Side-chain edits in a nanobody designed against a DUF4595 protein

The target is a DUF4595 domain-containing protein from Chryseobacterium. Its site spans strands and loops that mix aromatic side chains with polar and charged ones.

Target sequence: MLSCSGSNDETVDETQDLQPDKAYAFYVDTPYSGNTFVNNFHYQFTYENGDLKTFSLPTATFTLLYQNNQVKIVQGNYYVLHTIKNNRPIKSEFYDYSSVLFKTKLYSYSKGTVAVHEKEGNKDAYMTFYFNSDNNLIKQEMVVQKDGLNLGMYTSIYSDYDKAKNPFVKLGLVNDILFIKSLSTNNFRKIETSYESFTNQDIPTKIYNCVYKYDSNGQVLLYHPL

Starting nanobody (VHH): QVQLVESGGGLVQAGGSLRLSCAASGYTSSILNMGWFRQAPGKEREGVAAMGLYDDSTLYADSVKGRFTISRDKGKNTVYLQMDSLKPEDTATYYCAAQSVPRLSGFSYQWGQGTQVTVSS

Modelled complex:
């Protein structure tokens, strides 16, 4: 019986991905949850048929246009073309307000890993993301280059997962911070980042704590009283 | 990359006015918006005002609405913050910031060096 009463307050499918309509910028623009920037500056999100349709800042709205195997994100003359295969990007191309291609990303997916090559001018980044058997993100390695020469490697270790649904799963095309956050099954709450330089002094491990708030059902709140 | 140069800070008595300016140079074709943040000693940096460079939309923190006005020069990447009816609690280092269109750390702001505003009681 679907329900014999026919009177349910809500028949929301509990297995559906979350669709947050608002988020403080510190949840979106930083790898951790900060609180500095805060209650007058937030993102808004709209969805159509379960897909992200727009995201906006107070001063700009970006529209996602879905066509065949591409998602185009547009604001004014700025646009991004994401080439999609199996519901995930395999290529991203970024065009500035002068319609100049300024950044590209190539994505490769394997069991337990995601590899991304980013190129912007004479700079390259080679990223590898590692996942555990629960499909939670556990590590990122990023080798950075300039003019083809290795400068160093960033390593980030992710831990202290919650048991909540990931609120970012529909937001992975918005920016690279949300791409990373969208990859994990649960929300990581600790990030340990270090940098090993080939040319300069290493940067010792820095620890970031990602603090989330939850409603009475244990669901993450991205927009809430501070 | 983008360089931001602020000017216009100083010492002023309560009730007075100051006008801050910030000029952007370098790779400016990626800038989505420009704005002003401030940080008082012992406090976290907070947003004050922002302007969208392509539609001239504006946003103000509630604490400055009606007293501060953000504006820009047409055709230039220079923004201004007119600060009227200044109060001692407006005392802070004021930072110009530019947010570029989405990139890896591209929603993070690029910052100027800061300019001091001191409002005496």
């Amino acid at each position: 019986m679907l329900s014999c009463s026919g009177s349910n307050d809500e028949t929301v499918d509990e297995t559906q991905d979350l669709q947050p309509d608002k988020a403080y910028a510190f949840y979106v623009d930083t790898p951790y949850s900060g609180n500095t920037f805060v209650n007058n500056f937030h993102y808004q999100f709209t969805y159509e048929n379960g897909d992200l349709k727009t995201f906006s800042l107070p001063t700009a709205t970006f529209t996602l246009l879905y066509q065949n195997n591409q998602v185009k994100i547009v604001q004014g003359n700025y646009y991004v073309l994401h080439t999609i295969k199996n519901n995930r990007p395999i290529k991203s191309e970024f065009y500035d307000y002068s319609s100049v291609l300024f950044k590209t990303k190539l994505y490769s997916y394997s069991k337990g890993t995601v590899a991304v090559h980013e190129k912007e001018g004479n700079k390259d980044a080679y990223m590898t993301f590692y996942f555990n058997s629960d499909n939670n993100l556990i590590k990122q390695e990023m080798v950075v280059q300039k003019d083809g020469l290795n400068l160093g490697m960033y390593t980030s270790i992710y831990s202290d997962y919650d048991k909540a649904k990931n609120p970012f799963v529909k937001l992975g095309l918005v920016n690279d911070i949300l791409f990373i956050k969208s990859l994990s099954t649960n929300n990581f709450r600790k990030i340990e980042t270090s940098y090993e330089s080939f040319t300069n002094q290493d940067i010792p491990t820095k620890i970031y704590n990602c603090v989330y708030k939850y409603d009475s059902n244990g669901q993450v709140l991205l927009y809430h009283p501070l | 990359q983008v360089q931001l140069v602020e000017s216009g800070g100083g010492l002023v008595q309560a009730g007075g006015s100051l006008r801050l300016s910030c000029a952007a140079s370098g790779y400016t074709s990626s800038i989505l918006n420009m704005g002003w943040f401030r940080q008082a000693p012992g406090k976290e940096r907070e947003g004050v005002a922002a302007m969208g460079l392509y539609d001239d939309s504006t946003l103000y923190a509630d604490s400055v609405k009606g007293r501060f006005t953000i504006s820009r020069d047409k055709g230039k990447n220079t923004v201004y913050l007119q600060m009227d009816s200044l109060k001692p609690e407006d005392t802070a280092t004021y930072y110009c910031a530019a947010q570029s269109v989405p990139r890896l750390s591209g929603f993070s702001y690029q910052w100027g060096q800061g300019t001091q505003v001191t409002v005496s009681s």

All structures and effects on binding come from computation rather than experiment. Residues are numbered sequentially along each chain, not by an antibody scheme, and every edit is in the binder.

Trial 1. The edits are p.Tyr54Ser in CDR2, where tyrosine lies against target Tyr97, and p.Ser105Gly in CDR3, where serine has no stable contact. Predicted affinity rises over the start, and both are kept. Ser54 hydrogen-bonds to target Gln75, Gly105 grazes target Asn175 to Ile177, and binder Phe107 gains packing against target Phe55 and Phe62. The smaller residues may let the loops settle closer, though neither edit is isolated.

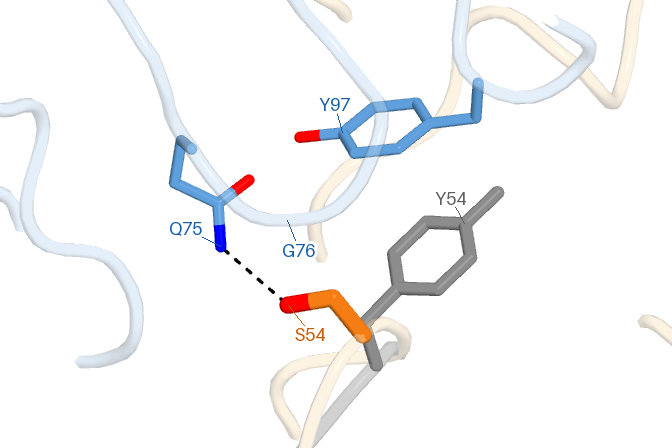
The p.Tyr54Ser edit, with the old side chain gray, the new one orange, and target Gln75, Gly76 and Tyr97 blue. The close-ups each come from a single predicted structure, whose polar contacts are dashed; the description keeps to bonds found in a majority of the models.

Trial 2. Here p.Gly52Asn in CDR2 accompanies p.Phe107Trp in CDR3. Gly52 brushes target Thr59, while Phe107 contacts target Tyr43, Phe55, Leu57, Phe62 and Asn175. The variant ranks higher and becomes the best design so far. In a shifted pose, Trp107 meets target Phe55, Leu57, Phe62, Tyr78 and Val174, and hydrogen-bonds to the Val174 backbone. Its own backbone bonds to target Asp29 and Tyr43. Asn52 grazes target Gln75 and Gly76, binder Asn33 bonds to target Gln75, and binder Tyr27 and Ser29 leave target Asp96. An indole, large and able to donate a hydrogen bond, plausibly suits this nonpolar patch, but the gain belongs to the pair.

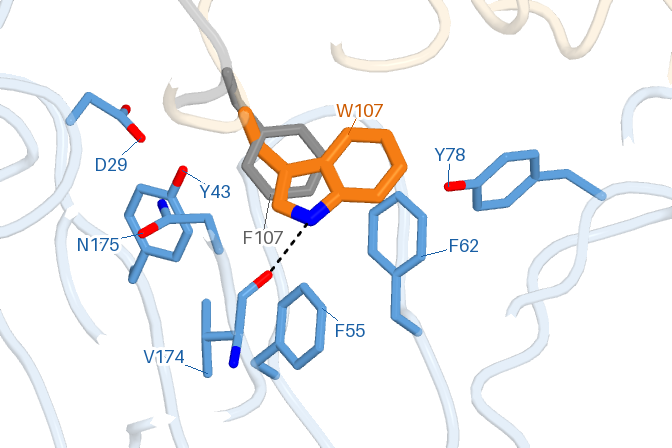
The p.Phe107Trp edit among target residues including Tyr43, Phe55, Phe62, Tyr78 and Val174.

Trial 3. The edit p.Tyr109Met replaces a CDR3 ring that rests on target Phe41, Leu57 and Thr59 and hydrogen-bonds to the last. Predicted affinity falls sharply, and the edit is dropped. Methionine finds no lasting contact, and the pose shifts, returning binder Tyr27 to target Asp96. A flexible chain probably cannot replace the ring's flat packing surface.

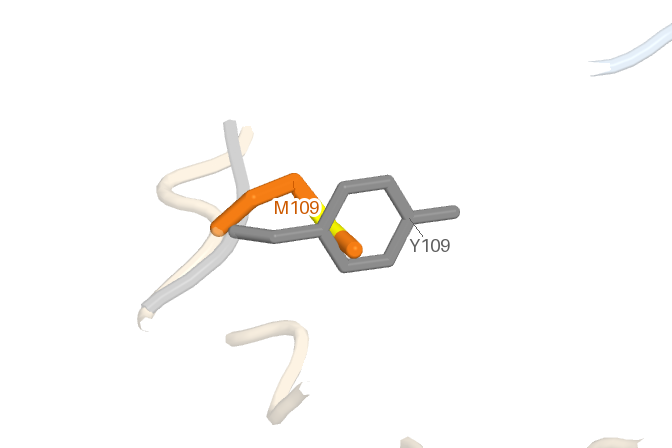
The p.Tyr109Met edit, with the old binder laid onto the new pose.

Trial 4. This trial pairs p.Ala50Glu, at a CDR2 residue touching target Thr59, with p.Tyr109His, at the ring against target Phe41, Leu57 and Thr59. The pair ranks lower and is set aside. The pose moves, Glu50 only skims target Thr59, and His109 holds no steady contact. Either added charge or a smaller, more polar ring could be responsible.

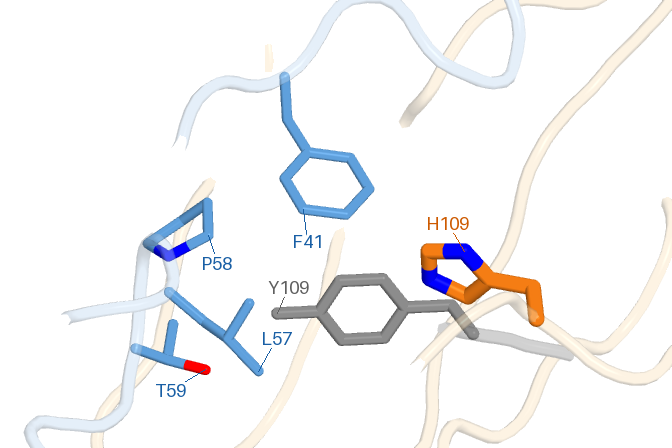
The p.Tyr109His edit beside target Phe41, Leu57, Pro58 and Thr59.

Trial 5. The edits are p.Leu53Gly in CDR2 and p.Arg103Ile in CDR3. Leu53 has no regular target partner, whereas Arg103 lies against target Phe102 and forms a salt bridge with target Glu120. Predicted affinity decreases greatly, and neither is kept. No reliable pose emerges, so the lost charge pair and a looser CDR2 are only possible causes.

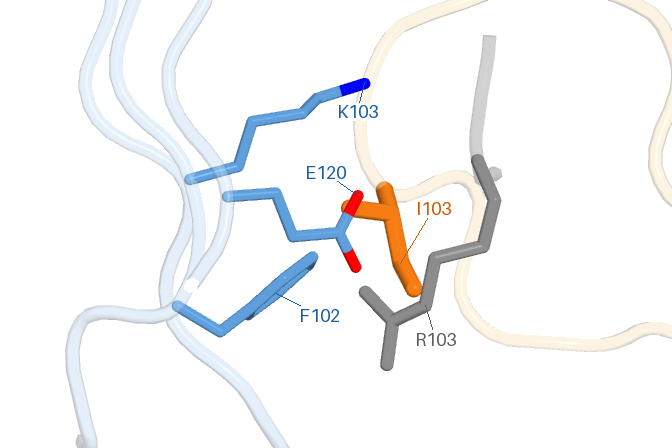
The p.Arg103Ile edit laid onto the earlier pose, with target Phe102, Lys103 and Glu120.

Trial 6. Here p.Asn52Asp alters a residue grazing target Gln75 and Gly76, and p.Trp107Phe alters the ring among target Phe55, Phe62, Tyr78 and Val174. The variant ranks far lower and is discarded. It cannot be placed with confidence. Phenylalanine lacks the indole's hydrogen-bond donor, but earlier designs dock with it, so the new charge may contribute.

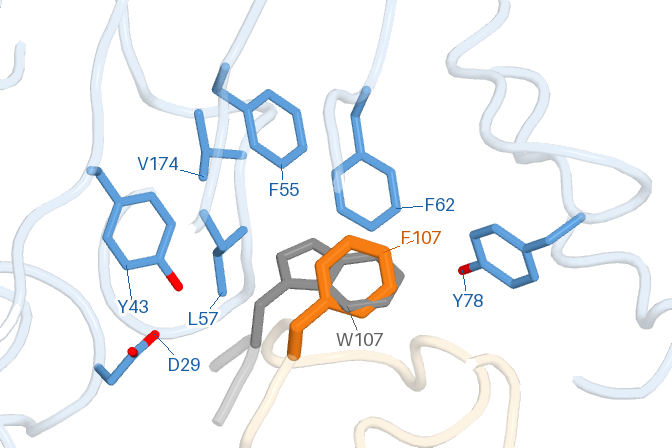
The p.Trp107Phe edit laid onto the earlier pose, with target residues including Phe55, Phe62, Tyr78 and Val174.

Trial 7. The edit p.Leu53Thr comes with p.Gly105Ala. Leu53 lacks stable contacts, and Gly105 lightly touches target Asn175 to Ile177. Predicted affinity falls steeply, leaving the best design so far unchanged. The binding pose is uncertain. CDR3 may need glycine's small size or backbone freedom, or Leu53 may support the shape of CDR2.

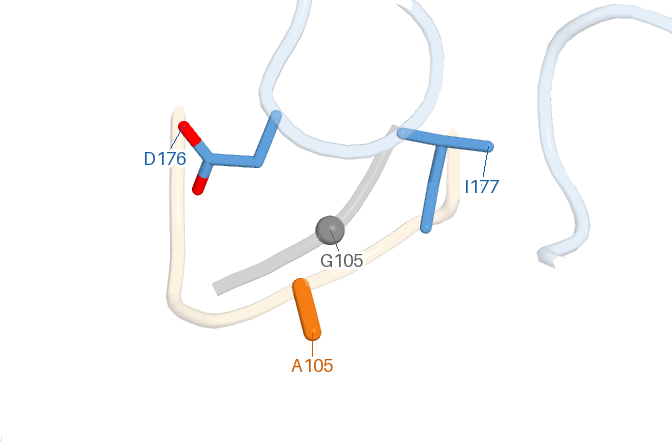
The p.Gly105Ala edit laid onto the earlier pose, near target Asp176 and Ile177.

Trial 8. Two leucines change: p.Leu32Asp in CDR1, against target Tyr78 and Tyr97, and p.Leu59Phe in CDR2, against target Thr59. This design ranks much lower and is dropped. It has no dependable pose. A carboxylate probably suits the two tyrosine rings poorly, although crowding by Phe59 is also possible.

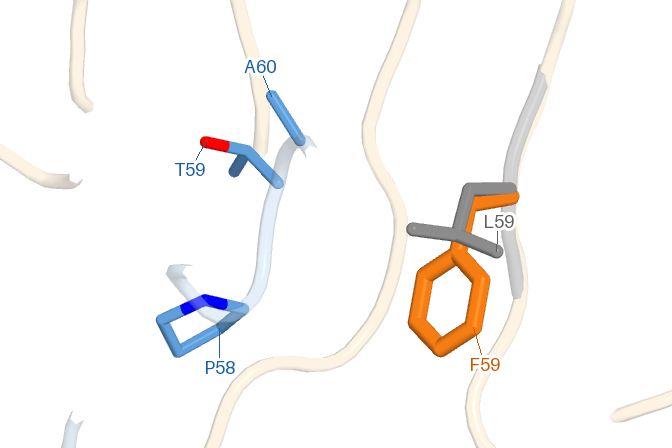
The p.Leu59Phe edit laid onto the earlier pose, with target Pro58, Thr59 and Ala60.

Trial 9. The edits p.Asn52Arg and p.Ser108Gly affect light contacts, from CDR2 to target Gln75 and Gly76 and from CDR3 to target Asp29. A large decrease in predicted affinity follows, and neither is retained. No trustworthy complex forms in the model. Arginine may be too long here, or glycine may loosen CDR3 between its aromatic residues.

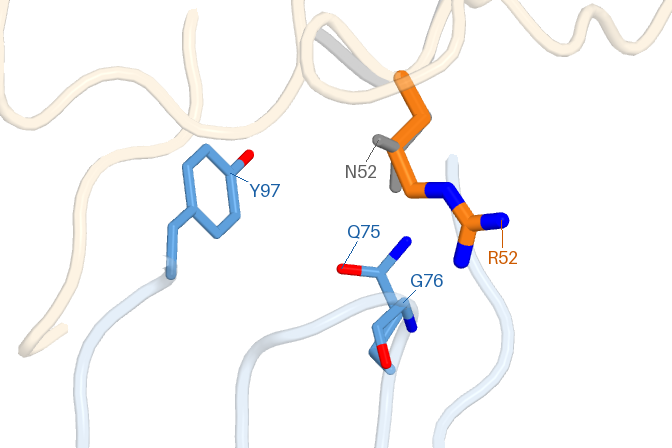
The p.Asn52Arg edit laid onto the earlier pose, with target Gln75, Gly76 and Tyr97.

Trial 10. The single edit p.Ser54Phe replaces a serine now resting against target Tyr97. It ranks far lower, so serine stays. The variant has no reliable placement. Since the starting design docks with tyrosine here, the shifted interface may have lost its room for a ring.

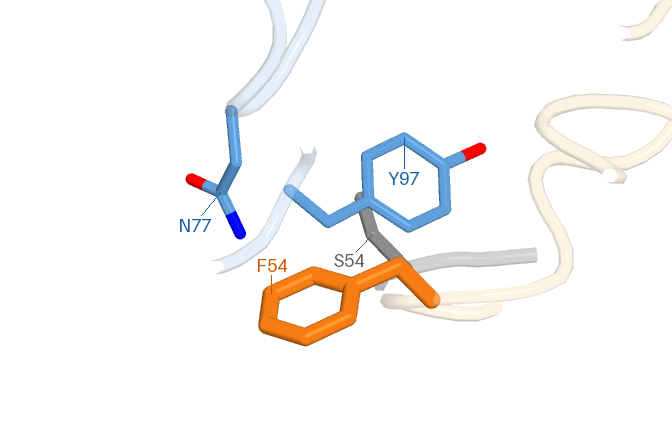
The p.Ser54Phe edit laid onto the earlier pose, near target Asn77 and Tyr97.

Trial 11. In CDR1, p.Ile31Trp enlarges a residue that just reaches target Tyr97. Predicted affinity falls a long way, and the edit is rejected. Tryptophan still only grazes that tyrosine. Binder Leu32 gains target Phe62, but framework Gln39 loses hydrogen bonds to target Phe37 and Asn40, and framework Glu44 loses packing against target His42. The bulk may disturb distant contacts, as the local ones do not explain the result.

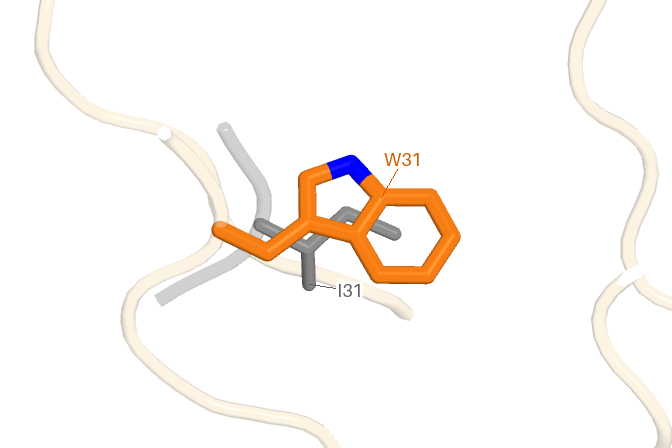
A close-up of the p.Ile31Trp edit.

Trial 12. The edit p.Tyr109Phe removes the hydroxyl from the residue that contacts target Phe41 and Leu57 and hydrogen-bonds to target Thr59. Predicted affinity increases, making this the best design so far. Phe109 keeps target Phe41 and Leu57 but releases Thr59. Binder Leu59 gains target Ala60, while binder Leu32 and Trp107 lose target Tyr97 and Leu57, respectively. Taken with the methionine and histidine variants, this suggests that a nonpolar ring matters more than the hydrogen bond.

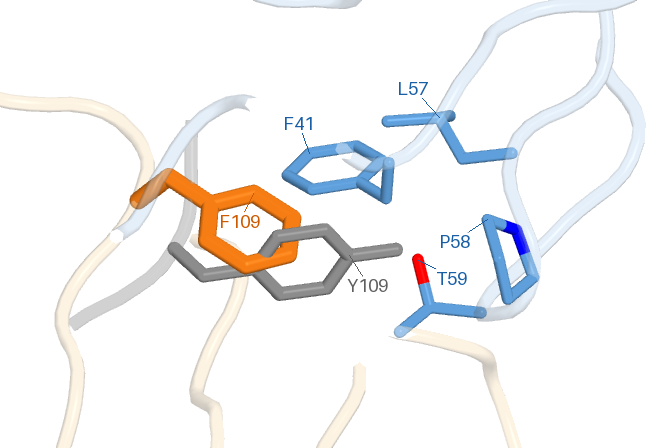
The p.Tyr109Phe edit beside target Phe41, Leu57, Pro58 and Thr59.

Trial 13. Here p.Ala50Glu is combined with p.Gly106Asp in CDR3. Ala50 sits against target Thr59, and Gly106 has no persistent contact. The combination ranks much lower and is not kept. Its pose is unresolved. Both edits add bulk and negative charge where a small, neutral residue may be needed.

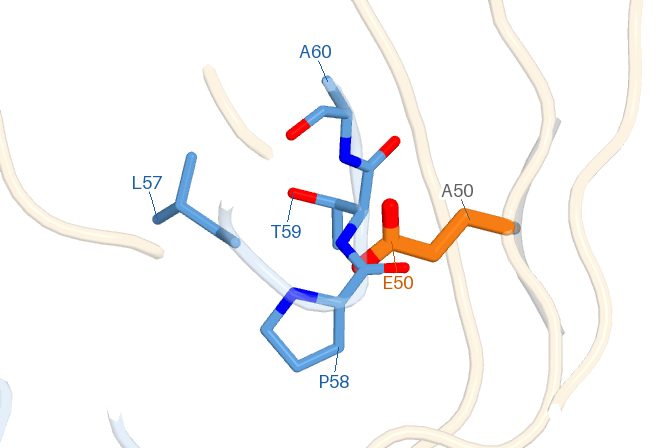
The p.Ala50Glu edit laid onto the earlier pose, with target Leu57, Pro58, Thr59 and Ala60.

Trial 14. The edits are p.Asn33Thr in CDR1, where asparagine hydrogen-bonds to target Gln75, and p.Asp55Asn in CDR2, where aspartate skims target Gly76. Predicted affinity decreases, and both are dropped. Thr33 bonds to target Thr59 instead, and Asn55 brushes target Thr59 and Gln75. The pose shifts, pulling binder Phe37 off target Phe41 and Pro58. The Asn33 bond may help set the orientation, though it is not tested alone.

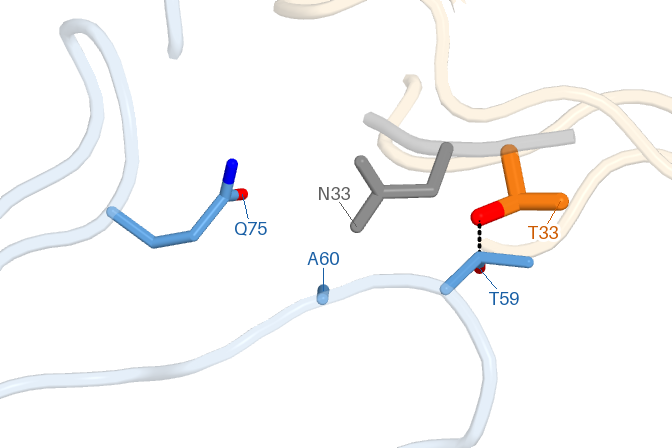
The p.Asn33Thr edit with target Thr59, Ala60 and Gln75.

Trial 15. This trial joins p.Gly106Asp, at a residue without steady contacts, to p.Phe109His, at the ring on target Phe41 and Leu57. It ranks far below the best design so far and is discarded. Neither new residue holds on to the target, and the shifted pose again pairs binder Tyr27 with target Asp96. Lost ring packing is a likely cause, and Asp106 may add to it.

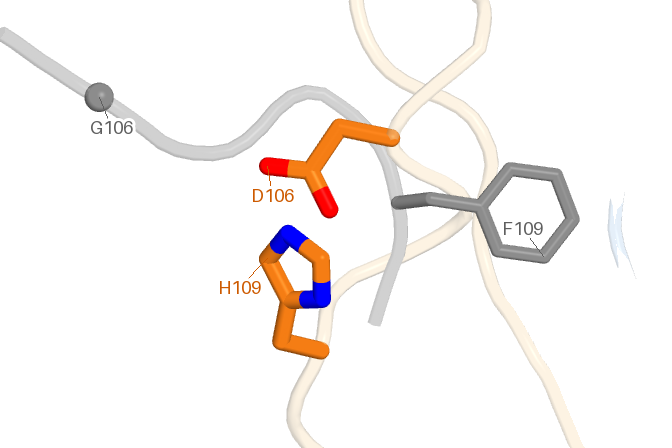
The p.Phe109His and p.Gly106Asp edits, with the old binder laid onto the new pose.

The best design overall comes from trial 12 and ranks far higher than the start. It carries p.Gly52Asn, p.Tyr54Ser, p.Ser105Gly, p.Phe107Trp and p.Tyr109Phe.

Final sequence: QVQLVESGGGLVQAGGSLRLSCAASGYTSSILNMGWFRQAPGKEREGVAAMNLSDDSTLYADSVKGRFTISRDKGKNTVYLQMDSLKPEDTATYYCAAQSVPRLGGWSFQWGQGTQVTVSS

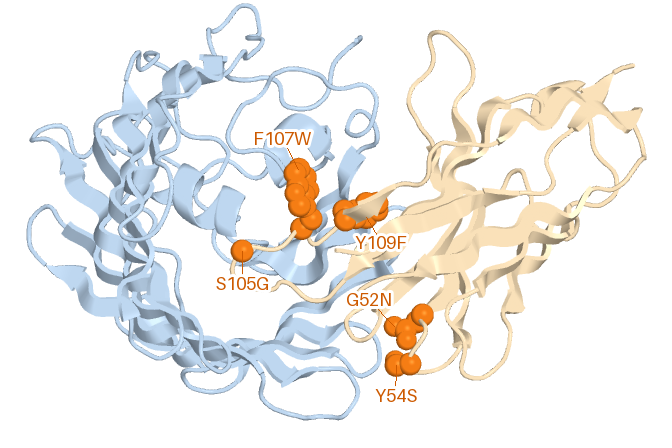
The final complex, with the target pale blue, the binder pale orange and side chains that differ from the start as orange spheres.

The predictions favor a binder that engages this target with both its loops and its framework. The clearest preference is phenylalanine at binder position 109, against target Phe41 and Leu57. Framework Phe37, Tyr95 and Trp111 extend this aromatic packing along the target loop from Phe37 to Phe41, with hydrogen bonds from binder Gln39, Glu44 and Arg45 nearby. Nonpolar binder Leu32, Val101 and Pro102 cover target Tyr78. Binder Asn33 and Asn52 hydrogen-bond to target Gln75, and binder Arg103 supplies a positive charge for target Glu120.

The favored binder also has small residues at 54 and 105 and tryptophan at 107, although these arrive in paired edits and Trp107 is not among the final model's firm contacts. The predictions disfavor tryptophan at binder position 31, phenylalanine at 54 and methionine at 109. Less certainly, because the evidence comes from pairs, they argue against histidine at 109, charge at 52, acidic residues at 32, 50 or 106, and replacing Asn33, Leu53 or Arg103.